Engineer: The target is a NIPSNAP domain-containing protein.

Target sequence: MIYDMRIYDLQPGSVPQYMKAVEEVAIKIRDDYGVKLAGWYYTDIGPLNRIVHIWAYEDYTHFEKAREQVRSDPRWNNEYMPRVRGLAVKQQDMIMKGADFFPGPQ

Starting minibinder: MLNGLIEELLRLMVERINDPDDPEVEALAKQAFEAAVAQGITTKEQVAAALEPFRDEPGIAEAYQNVLTMLAVKASAYQEERR

Folding the sequences together gives this model.
């Protein structure tokens, strides 16, 4: 299992809007393609308007296939992207492995 | 040439850093990876070596890690499919 960790800096004050769009739309779409939420956090102290969100994939082949499926899903393009487009200012993306002692998403 | 495609991809990533699902970035990443495979660059370690000259280039540093991740994932998937 591999984990896609994304760090986004968002437009000031936009975390609630982004988080609501994820809850209402993005989680369900990703779940349909086997992509599970592994963590979703935003800063309370420190660099504000930052989110850290982590999604679990079976392997790199699943990662590539599932991302293409998600991007091609009409709900992603018609329901999700209009709600979040323009809110991110900067992104960082990395693939993580979980420590053996940490169980990951259940 | 591969280096030219990597440069274009880095420049595009800087321009599109606020749109993580940009299809033009993905299309260029696929093209760059195809050129890498043609030159025998097929592992994430080889991808990292190919990108190393661009690590400290002015104006694209923030895109560097994102592009490295994209191409290294493609290489890792490529290796999985060939096992």
């Amino acid at each position: 299992m591999i984990y896609d960790m994304r760090i986004y800096d968002l437009q000031p004050g936009s975390v609630p809007q982004y988080m609501k769009a994820v809850e209402e739309v993005a989680i369900k779409i990703r779940d349909d393609y086997g992509v599970k939420l592994a963590g979703w956090y935003y800063t309370d102290i420190g660099p504000l308007n930052r989110i850290v969100h982590i999604w679990a994939y079976e392997d790199y082949t699943h990662f590539e296939k599932a991302r293409e499926q998600v991007r091609s899903d009409p709900r992603w393009n018609n329901e999700y992207m209009p709600r979040v487009r323009g809110l991110a200012v900067k992104q960082q993306d990395m693939i993580m492995k979980g420590a053996d002692f940490f169980p990951g998403p259940q | 040439m591969l280096n030219g495609l990597i440069e274009e991809l880095l420049r595009l990533m800087v321009e599109r850093i606020n749109d993580p699902d940009d299809p033009e970035v993905e299309a260029l990443a696929k093209q760059a990876f195809e050129a890498a495979v043609a030159q025998g660059i097929t592992t994430k370690e080889q991808v990292a070596a190919a990108l190393e000259p661009f690590r400290d280039e002015p104006g694209i540093a923030e895109a560097y890690q994102n592009v490295l991740t994209m191409l290294a994932v493609k290489a890792s998937a490529y290796q999985e499919e060939r096992r």

Analyst: All structures and outcomes here are computed predictions, and none has been confirmed by experiment.

Engineer: What do V73A and S76N do together in the binder's fourth helix?

Analyst: The pair is predicted to be helpful and becomes the current lead. Val73 touches the target's Tyr60, Phe63, Glu64 and Ile95, while Ala73 keeps only the aromatic contacts. Asn76 rests against Tyr60 as serine did. Binder Thr69 now reaches Ile95, and binder Glu81 eases away from target Thr61. A smaller residue at 73 may help the helix settle, but neither mutation can be credited alone.

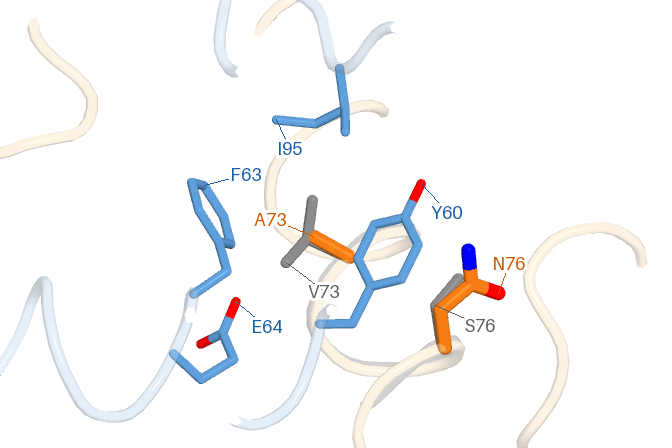
V73A and S76N, with old side chains gray and new ones orange, beside target Tyr60, Phe63, Glu64 and Ile95 in blue. Only one of the repeated predictions is pictured each time, with dashes for its possible hydrogen bonds; the text follows the consensus of the predictions, so the two can differ.

Engineer: What about E80F, further along that helix?

Analyst: It scores below the current lead. Glu80 hydrogen-bonds to target Thr61 and to the backbone of Tyr60 and Thr61. Phenylalanine only leans against target Asp59. Those bonds apparently outweigh the cost of having glutamate near that aspartate's negative charge.

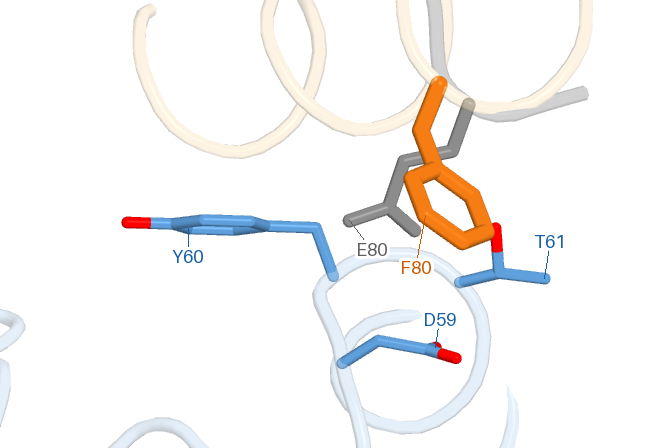
E80F beside target Asp59, Tyr60 and Thr61.

Engineer: And A73L with E81T, in the same helix?

Analyst: That pair is far inferior by the score. Leu73 keeps target Phe63 and reaches Glu64 and Ile95, but loses Tyr60, and binder Thr69 loses Ile95. Position 81 only grazes target Thr61 either way. Crowding by leucine is a plausible cause, though this round doesn't separate the mutations.

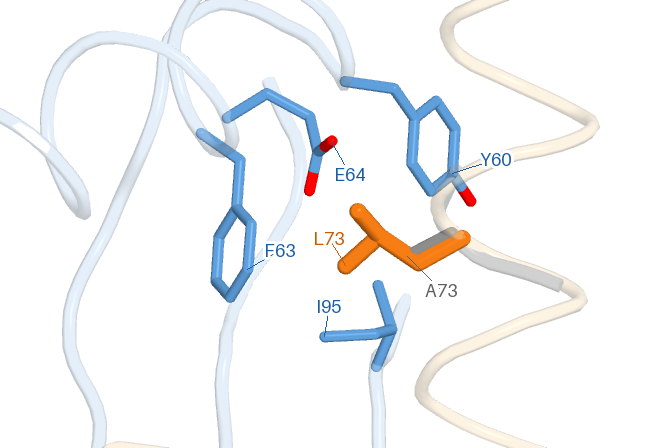
A73L among target Tyr60, Phe63, Glu64 and Ile95.

Engineer: How does E81A fare alone?

Analyst: It is predicted to be harmless but offers no gain, so Glu81 stays. Alanine gives up a glancing contact with target Thr61, which seems to contribute little.

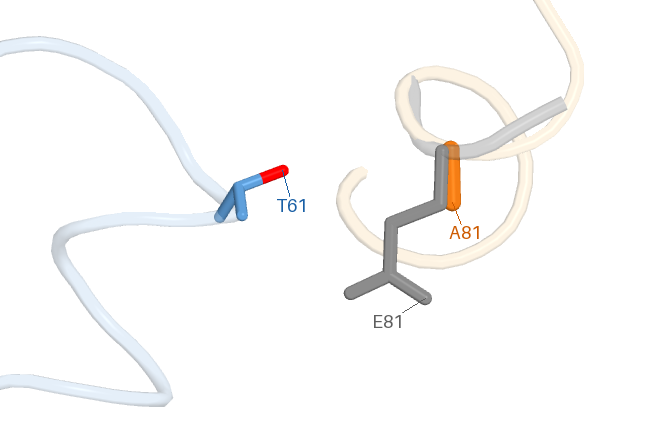
E81A near target Thr61.

Engineer: What happens with K74F, also in helix 4?

Analyst: The design is less likely to bind, by the model. Lys74 forms a salt bridge with target Glu64, whereas phenylalanine lies against it without offsetting its charge. New contacts elsewhere, including salt bridges from binder Glu26 to target Arg71 and binder Lys30 to target Glu68, apparently don't compensate.

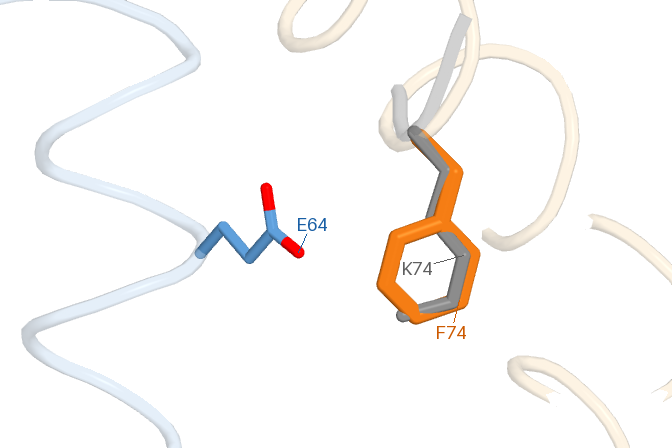
K74F next to target Glu64.

Engineer: Back at position 80, what does E80T do?

Analyst: It is predicted to be harmful. Threonine only brushes target Thr61, and glutamate's hydrogen bonds to Tyr60 and Thr61 vanish. Although polar, it is probably too short to replace them.

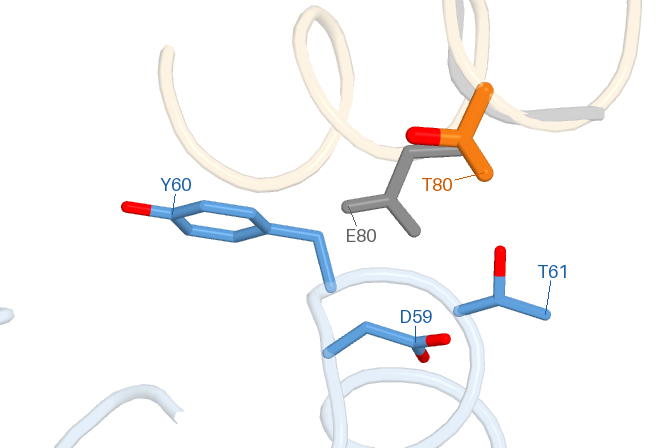
E80T with target Asp59, Tyr60 and Thr61.

Engineer: How about E26D in helix 2?

Analyst: It scores about level with the current lead and isn't kept. Glu26 pairs with target Arg67 and touches Arg71, but sits near the target's negative Glu64. Aspartate avoids Glu64 and pairs with Arg71 instead, while binder Lys30 bridges to target Glu68. It looks like an even trade.

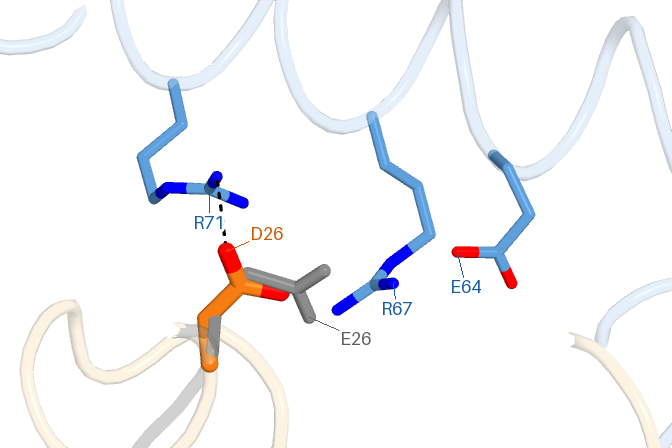
E26D beside target Glu64, Arg67 and Arg71.

Engineer: What does I17N do in the loop after helix 1?

Analyst: It is superior by the score and joins the current lead. Ile17 makes a nonpolar contact with target Val89, while Asn17 hydrogen-bonds to the backbone of Ala88 and Val89. The gain could come from those bonds or from removing a bulky, greasy group beside polar backbone.

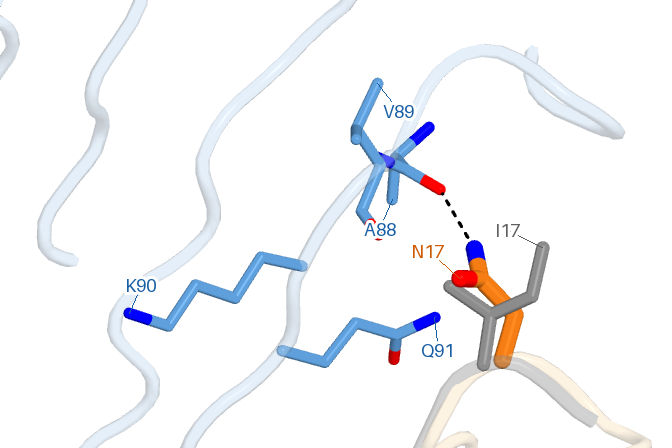
I17N along target Ala88, Val89, Lys90 and Gln91.

Engineer: And T69R with N76E, in helix 4?

Analyst: Together they score below the current lead. Arg69 retains threonine's contacts with target Asp93, Met94 and Ile95, and Glu76 still touches target Tyr60. The binder's loop changes, however: Asn17 loses its bond to Ala88, Pro20 loses target Arg67 and Asp93, and Asp21 nears the like-charged Asp93. That disturbance may be the cost, but it can't be assigned to either mutation.

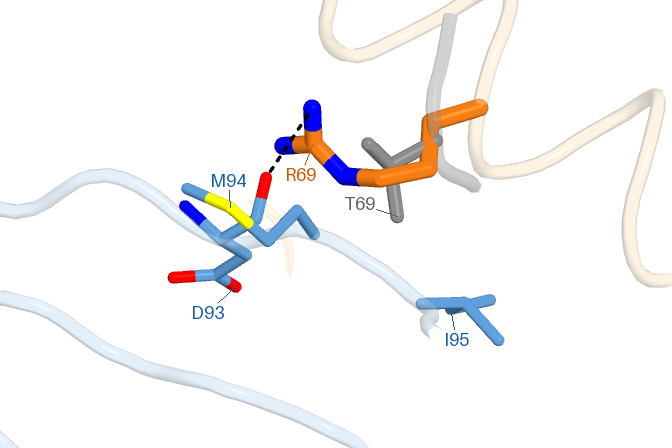
T69R against target Asp93, Met94 and Ile95.

Engineer: Within that loop, what about D21Y?

Analyst: The model makes binding less likely. Asp21 forms salt bridges with target Arg6 and Arg67. Tyrosine touches both but is neutral, which suggests that these arginines favor a negative partner over added surface.

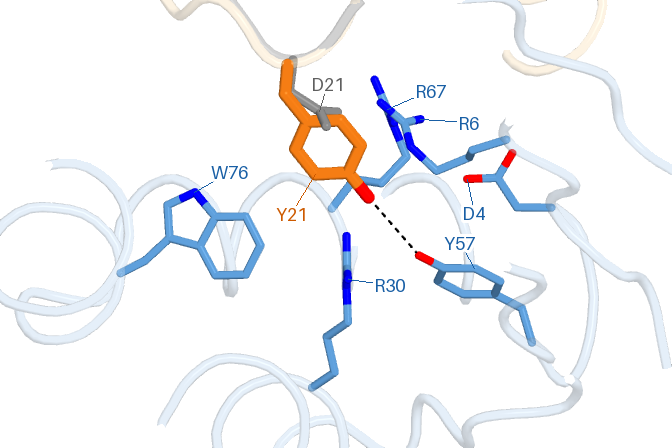
D21Y with nearby target residues including Arg6, Arg67 and Trp76.

Engineer: What does N17G do?

Analyst: It is predicted to be harmless, though the current lead keeps Asn17. Glycine loses the bonds to the backbone of target Ala88 and Val89 and merely skims Val89 and Gln91. So the earlier gain may owe more to removing isoleucine, perhaps because asparagine and glycine both allow loop shapes that it resists.

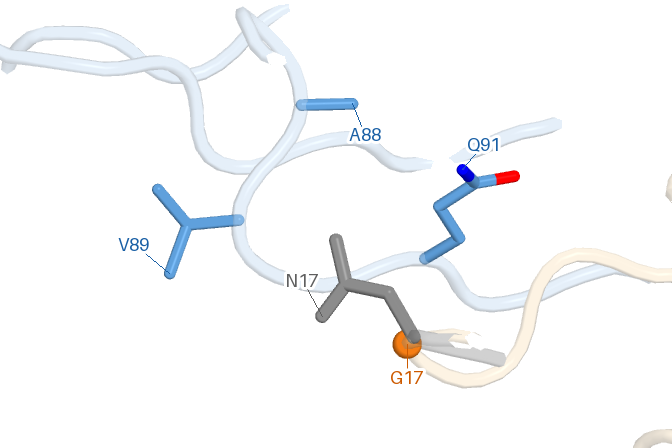
N17G near target Ala88, Val89 and Gln91.

Engineer: And P23Q, early in helix 2?

Analyst: The score hardly moves, and Pro23 stays. Both residues lie against target Arg71. Glutamine adds a hydrogen bond to its backbone, and binder Glu26 gains a salt bridge to it, yet these additions bring no predicted benefit.

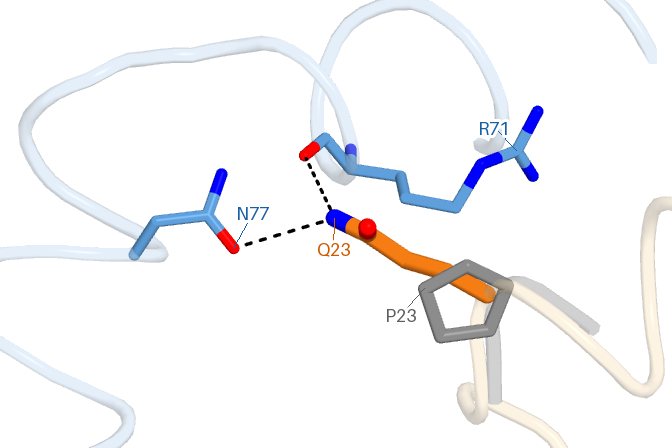
P23Q beside target Arg71 and Asn77.

Engineer: How do E26L and E80L fare together?

Analyst: They are inferior by the score. Leu26 still touches target Arg71 but loses the salt bridge to Arg67. Leu80 touches target Asp59 but loses the hydrogen bonds to Tyr60 and Thr61. The earlier rounds at 80 make that loss a likely contributor, although this pair doesn't isolate it.

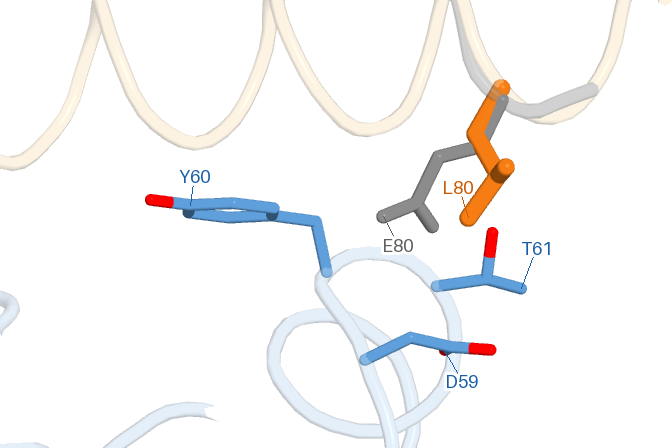
E80L near target Asp59, Tyr60 and Thr61.

Engineer: What about M13A in helix 1?

Analyst: It scores above the current lead and is carried forward. Neither methionine nor alanine makes lasting contact with the target. Elsewhere, binder Pro20 gains target Arg6 and Gln91, binder Asp21 gains Trp76 but loses its Arg67 salt bridge, and binder Glu62 parts from target Lys90. The smaller residue may let the loop shift, but the contacts don't clearly explain the gain.

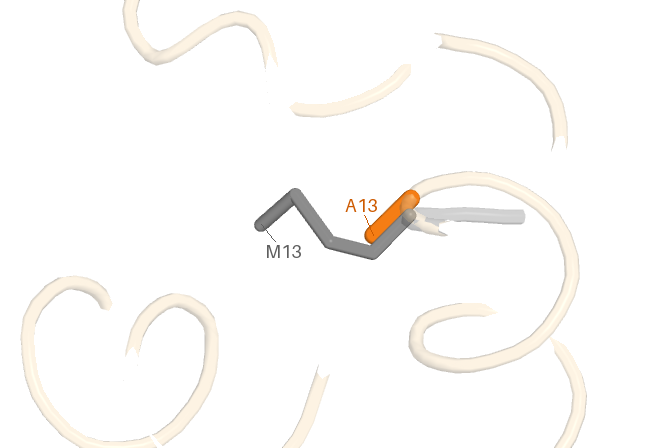
M13A, with no target residue close enough to be drawn.

Engineer: What does T69V do in helix 4?

Analyst: By the model, binding is about equally likely, so Thr69 stays. Valine, similar in shape, still touches target Asp93 and Ile95 but loses Met94 and the hydrogen bond to Asp93's backbone. That bond appears dispensable.

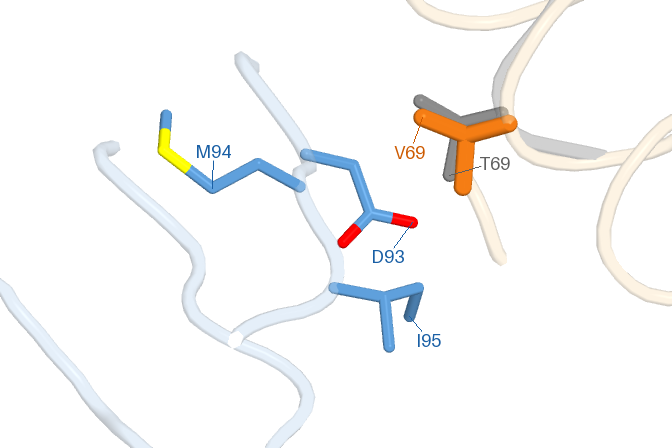
T69V beside target Asp93, Met94 and Ile95.

Engineer: And E81K, near the end of that helix?

Analyst: It is predicted to be harmless and isn't adopted. Both side chains scarcely reach target Thr61, which probably explains why reversing the charge matters so little.

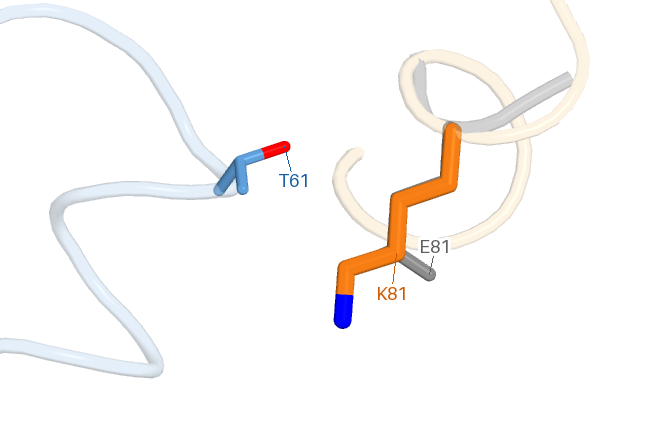
E81K near target Thr61.

Engineer: Which design is best overall?

Analyst: The one carrying M13A, I17N, V73A and S76N. It scores far above the start, and its interface is predicted with confidence.

Final sequence: MLNGLIEELLRLAVERNNDPDDPEVEALAKQAFEAAVAQGITTKEQVAAALEPFRDEPGIAEAYQNVLTMLAAKANAYQEERR

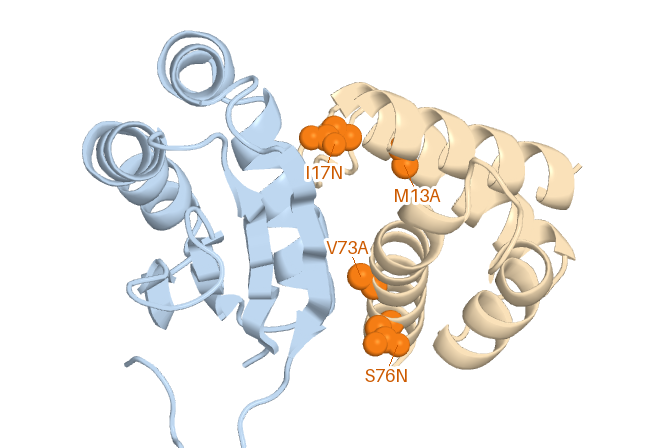
The final complex, with the target pale blue, the binder pale orange and side chains that differ from the start as orange spheres.

Engineer: What does this target want from a binder?

Analyst: In helix 4, the predictions favor glutamate at 80 to hydrogen-bond with target Tyr60 and Thr61, and lysine at 74 to pair with Glu64. They favor Ala73 together with Asn76 at the target's aromatic patch of Tyr60 and Phe63, and accept threonine or valine at 69 against Asp93 and Ile95. Binder Asn66 bonds to the backbone of target Gln91 and Asp93, and binder Ala77 meets Tyr60, though no round tests either.

Elsewhere in the binder, they favor alanine over methionine at 13, asparagine or glycine at 17, and aspartate at 21 facing target Arg6, next to the untested Pro20. Either acidic residue suits 26, near target Arg67 and Arg71, and position 81 tolerates alanine or lysine. They argue against swapping the charges at 21, 74 or 80 for aromatic rings or shortening 80 to threonine. On paired evidence only, they also disfavor leucine at 73, leucines at 26 and 80, and Arg69 with Glu76.